Engineer: The target, a PIN domain-containing protein, has this sequence: MRVYMDVCCFNRPFDDQTQDRIRIESEAVLAILNRCMDDWILVGSEVADYEISKIPDEERRRKVEILASISKEKVIVDDNIVKRALELEKIGLKPVDALHVACAEKSADVMLTTDDEIVKKVEANKDIIKVRVENPVRWLMEVLE

The starting design is a 69-residue minibinder: QNLSLSYAEFLAELIKVFFDLGYDNEEEFISKGQEIGKKYGLEDVEERAKSYWNILKQFYSDGDDDDDQ

Where do they meet?

Analyst: The binder's first and third helices lie against two mostly helical stretches of the target, Asp20 to Asn34 and Asn135 to Glu145. Every structure and binding change here is computed, with nothing measured in a lab.

Engineer: The first trial puts glycine in place of the binder's Ala12, tryptophan in place of both Phe19 and Phe59, and isoleucine in place of Tyr52. On the target, Ala12 grazes Leu144, Phe19 meets Met141 and Glu145, and Tyr52 covers Ile24 and hydrogen-bonds to Glu27. Phe59 nestles among Arg21, Asn135, Val137, Arg138 and Met141. Does this weaken the interaction?

Analyst: Yes, the predicted interaction weakens, so the start remains the running best. Trp19 adds a hydrogen bond to the backbone of target Met141, but Ile52 loses Glu27 and Trp59 loses Arg21. Those losses may outweigh the gain.

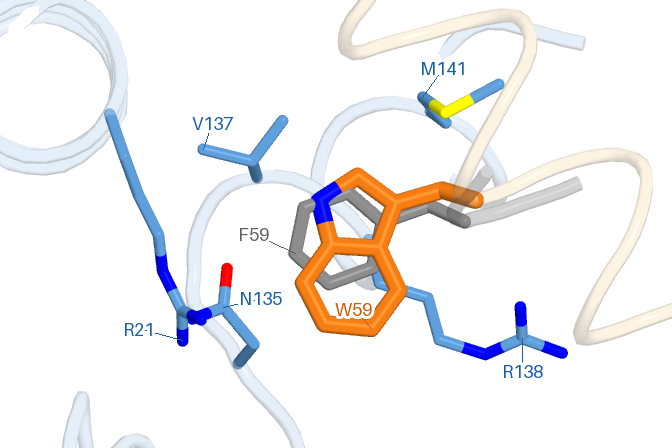
Tryptophan in place of Phe59 near target Arg21, Val137 and Arg138, with the old side chain gray, the new one orange and target residues blue. Each close-up shows one of several predicted models, with close polar atoms joined by dashes; the description keeps to bonds found in a majority of the models.

Engineer: Should I prioritize tyrosine in place of Arg48, which forms a salt bridge with target Glu27, plus isoleucine in place of Phe59?

Analyst: No, predicted binding falls sharply, and no reliable complex emerges. Losing the charge pair, the ring or both could be responsible.

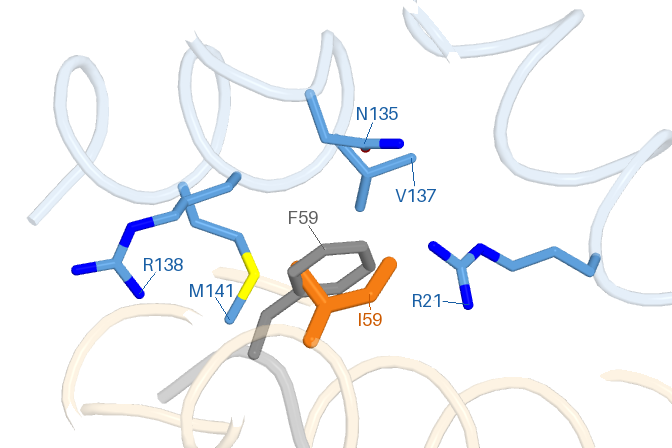
Isoleucine in place of Phe59, with target Arg21, Val137 and Arg138.

Engineer: What is your verdict on serine in place of Asn2, a loop residue with no lasting target contact, and methionine in place of Leu56, which touches target Ile24 and Met141?

Analyst: Favourable: predicted binding goes up, and both mutations enter the running best. Ser2 stays clear, Met56 keeps Met141 but leaves Ile24, and binder Leu11 loses target Leu140. Tyr52 now also hydrogen-bonds to target Arg23. Flexible methionine may let the helix settle better, though the contacts offer no clear explanation.

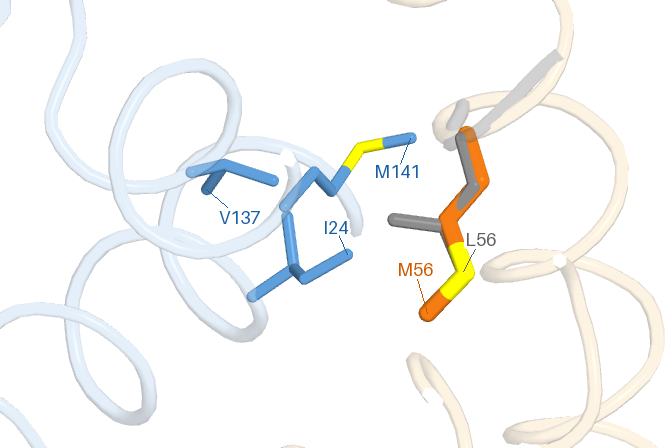
Methionine in place of Leu56, with target Ile24, Val137 and Met141.

Engineer: Take alanine in place of Gly63, which brushes target Arg138, and glutamate in place of Asp66, a loop residue without a stable partner. What happens to the strength of the complex?

Analyst: It is predicted to weaken. Contacts at both positions are essentially unchanged, leaving the decline unexplained.

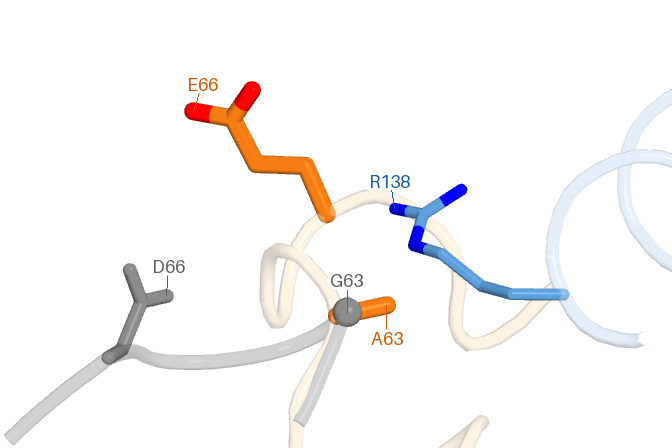
Alanine in place of Gly63 and glutamate in place of Asp66, with target Arg138.

Engineer: What happens to affinity with leucine in place of Gly63 and arginine in place of Lys16, which rests on target Leu144?

Analyst: Predicted affinity drops. Leu63 packs against target Arg138, while Arg16 hardly reaches Leu144. Both replacements of Gly63 accompany declines, so glycine may suit this end of the helix, though neither comes alone.

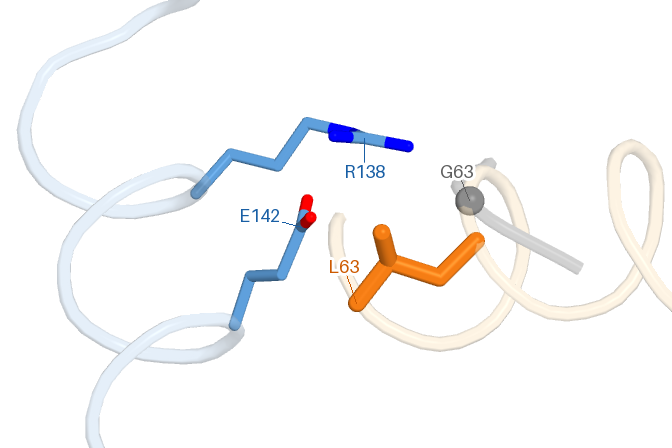
Leucine in place of Gly63, with target Arg138 and Glu142.

Engineer: Now take leucine in place of Ser4, methionine in place of Leu11, phenylalanine in place of Tyr52 and arginine in place of Tyr60. Leu11 contacts target Ile24, Glu27 and Ala28, while Ser4 and Tyr60 only skim Leu30 and Met141, respectively. Is the interaction weaker?

Analyst: Yes, much weaker in the prediction, with no dependable binding arrangement. Phenylalanine lacks the hydroxyl for Tyr52's hydrogen bonds, but that is one suspect among four.

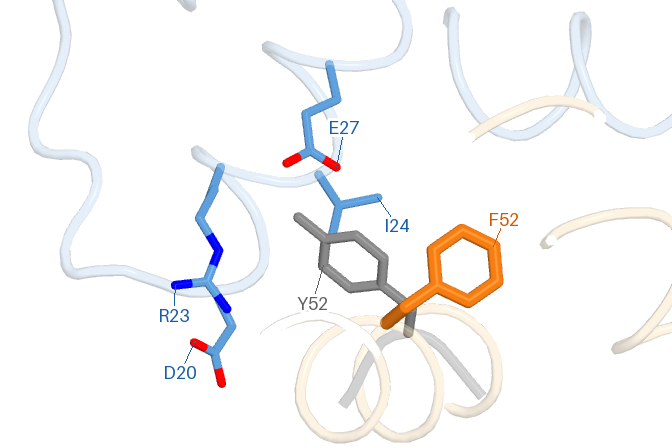
Phenylalanine in place of Tyr52, with target Arg23, Ile24 and Glu27.

Engineer: At two of those same contacts, should I prioritize valine in place of Leu11 with asparagine in place of Tyr52?

Analyst: No, expected binding falls steeply. Val11 retains only target Glu27. Asn52 still touches Ile24 and hydrogen-bonds to Arg23, but loses Glu27. The shorter side chains probably leave this patch underfilled, despite new contacts elsewhere.

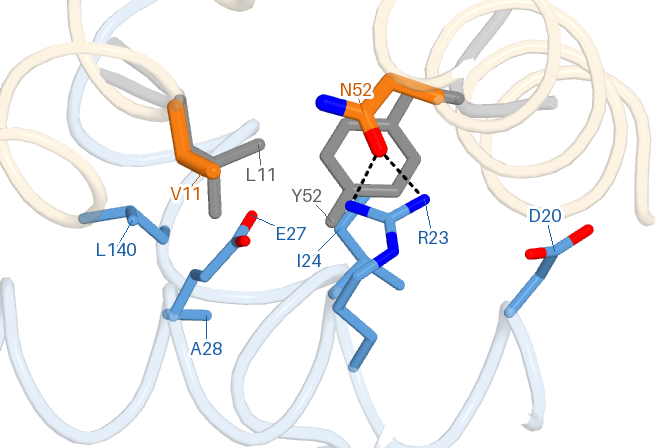
Asparagine in place of Tyr52 and valine in place of Leu11, with target Arg23, Ile24, Glu27 and Ala28.

Engineer: How do you judge phenylalanine in place of Tyr52, beside target Glu27, with isoleucine in place of Phe59, beside target Val137?

Analyst: Very unfavourable: predicted binding plunges, and the binder's placement is uncertain. Removing a hydroxyl and a ring plausibly loosens the third helix at two points.

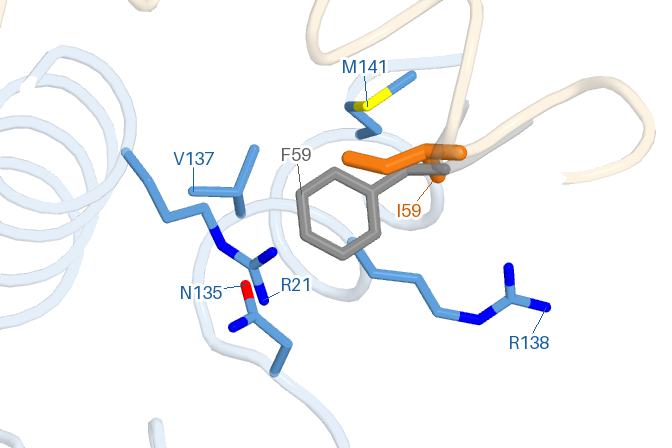
Isoleucine in place of Phe59, overlaid on the earlier design's pose, with target Arg21, Val137 and Arg138.

Engineer: Ile15 sits against target Leu140, Met141 and Leu144, and Tyr60 grazes Met141. How does the complex fare with valine in place of Ile15 and lysine in place of Tyr60?

Analyst: The modelled complex is far weaker. Val15 loses Leu140, although binder Leu11 picks it up, and Lys60 only skims Met141 and Glu145. Valine, one carbon shorter, may fit this hydrophobic patch less snugly, but the lysine could also contribute.

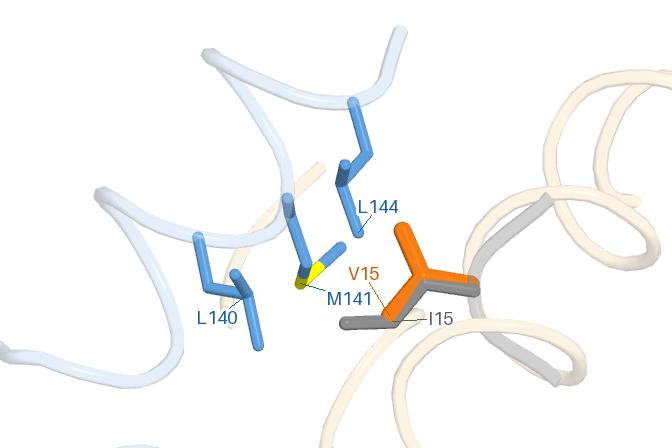
Valine in place of Ile15, with target Leu140, Met141 and Leu144.

Engineer: And affinity with tryptophan in place of Ile15, plus asparagine in place of Ser51, which touches target Asp20?

Analyst: Predicted affinity is greatly reduced, with no trustworthy pose. Tryptophan may be too bulky for the space isoleucine fills, though its effect cannot be separated from the asparagine's.

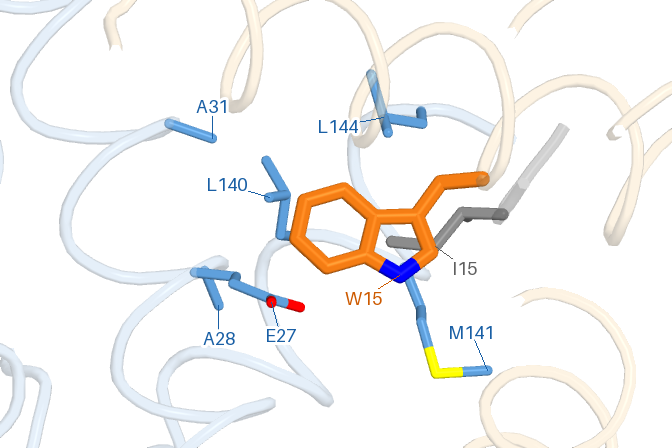
Tryptophan in place of Ile15, with target Ala28, Leu140, Met141 and Leu144.

Engineer: Ile15 and Met56 both contact target Met141. Does threonine in place of Ile15 with asparagine in place of Met56 weaken the interaction?

Analyst: Yes, severely in the prediction, and the binder finds no convincing position. Both mutations bring polar groups to a greasy surface, which probably repays little of the cost of shedding their water.

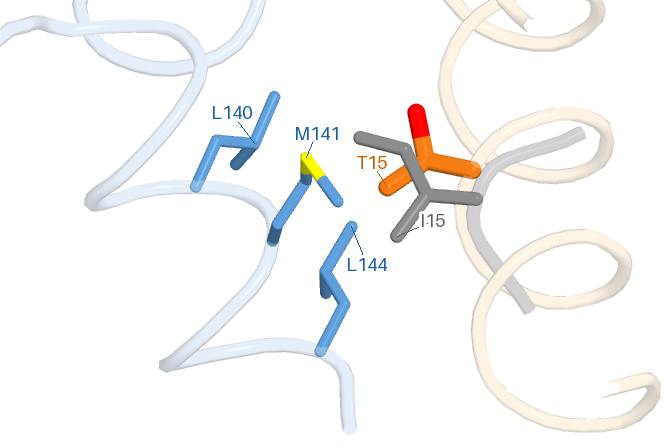
Threonine in place of Ile15, overlaid on the earlier design's pose, with target Leu140, Met141 and Leu144.

Engineer: Consider alanine in place of Arg48, tyrosine in place of Phe59, tryptophan in place of Tyr60 and glutamine in place of Asp62, which brushes target Arg138. Is that a priority?

Analyst: No, predicted binding falls a long way. Tyr59 hydrogen-bonds to target Arg21 and Asn135, Trp60 spreads over Arg138, Met141, Glu142 and Glu145, and Gln62 has no steady partner. Ala48 gives up the salt bridge to Glu27, a possible cause. Extra contacts evidently don't guarantee a better prediction.

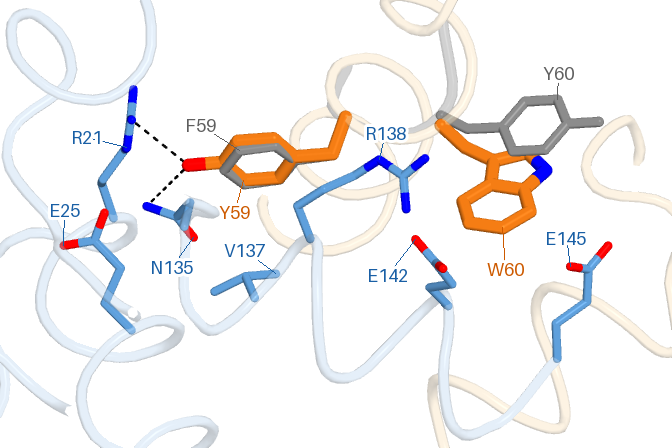
Tyrosine in place of Phe59 and tryptophan in place of Tyr60, with target Arg21, Asn135, Arg138 and Glu145.

Engineer: What is your verdict on leucine in place of both Phe18 and Asp62, glutamate in place of Ser51 and glutamine in place of Met56? Phe18, like Met56, leans on target Met141.

Analyst: Strongly unfavourable for predicted binding, with no reliable docking. Glu51 would bring negative charge near target Asp20, and Met141 would get smaller or more polar partners. Either might hurt.

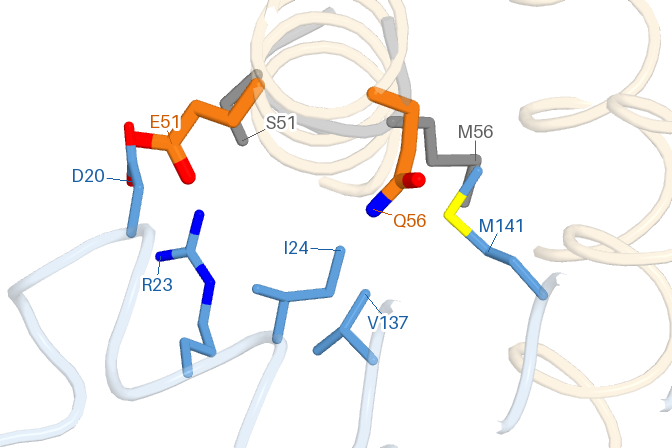
Glutamine in place of Met56 and glutamate in place of Ser51, overlaid on the earlier design's pose, with target Asp20 and Met141.

Engineer: Around target Met141, what do leucine in place of Phe59 and phenylalanine in place of Tyr60 do to the complex?

Analyst: They weaken it greatly in the model. Leu59 keeps only target Val137, and Phe60 makes just glancing contacts. Hydrophobicity alone seems insufficient at 59, where phenylalanine's flat ring spans the pocket.

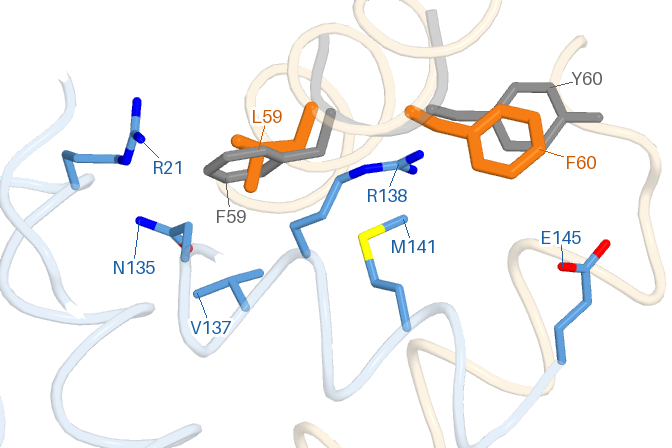
Leucine in place of Phe59 and phenylalanine in place of Tyr60, with target Arg21, Val137, Arg138 and Met141.

Engineer: Tyr7 lies against target Glu27. What happens to affinity with arginine in place of Tyr7, methionine in place of Ile15, valine in place of Phe18 and glutamine in place of Phe59?

Analyst: Computed affinity drops heavily, and the pose is unresolved. Three aromatic rings go at once, probably stripping away packing that a possible arginine–glutamate pair cannot replace.

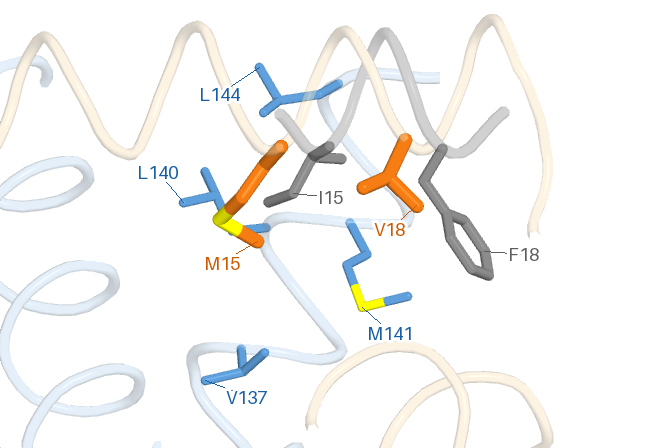
Methionine in place of Ile15 and valine in place of Phe18, with target Val137, Leu140, Met141 and Leu144.

Engineer: Along the third helix's contacts, take tryptophan in place of both Tyr52 and Tyr60, leucine in place of Phe59 and alanine in place of Gly63. Does the interaction weaken?

Analyst: Yes, the prediction is far poorer, without a credible complex. Altered fit at 52 and 59 is a plausible cause, but none of the four is isolated.

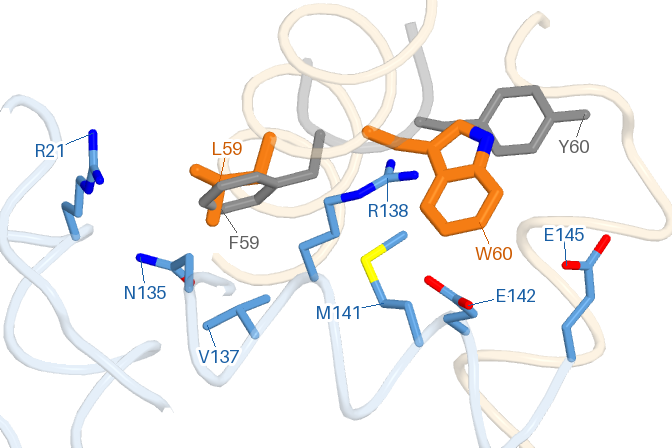
Leucine in place of Phe59 and tryptophan in place of Tyr60, with target Arg21, Arg138 and Met141.

Engineer: Should I prioritize proline in place of Ser4, methionine in place of Leu5, valine in place of Ala12 and glutamine in place of Asp64? Ser4 and Ala12 graze target Leu30 and Leu144, respectively, Leu5 touches Asn34, and Asp64 has no regular partner.

Analyst: Yes, predicted binding rises, and all four join the running best. Val12 now packs against target Leu144, while the other three keep much the same contacts. Filling that small hydrophobic gap is a likely reason, though valine cannot take sole credit.

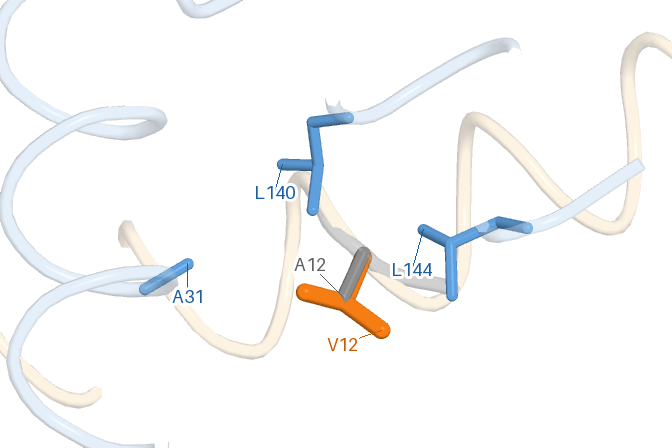
Valine in place of Ala12, with target Ala31, Leu140 and Leu144.

Engineer: Which design is best overall?

Analyst: That one, which adds these four mutations to Ser2 and Met56. It improves on the start in predicted binding and has a confidently modelled interface: QSLPMSYAEFLVELIKVFFDLGYDNEEEFISKGQEIGKKYGLEDVEERAKSYWNIMKQFYSDGQDDDDQ

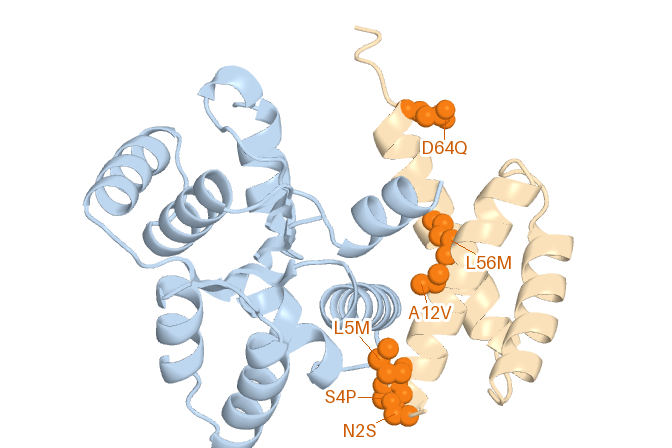
The final complex, target pale blue and binder pale orange, with side chains that differ from the start as orange spheres.

Engineer: So what does this target want from a binder?

Analyst: The predictions favor closely fitted hydrophobic side chains: Leu11 against target Ile24 and Ala28, and Val12, Ile15, Phe18, Phe19 and Met56 over the patch formed by target Leu140, Met141 and Leu144. They favor Phe59's ring between target Arg21, Val137 and Arg138. Target Glu27 suits a salt bridge from Arg48 and a hydrogen bond from Tyr52, and target Asp20 a small, neutral Ser51.

They argue against resizing Ile15, putting polar residues at 15 or 56, shortening Leu11, or replacing Arg48, Tyr52, Phe59, Tyr60 or Gly63. Because the mutations come in groups, each single-position preference remains an inference.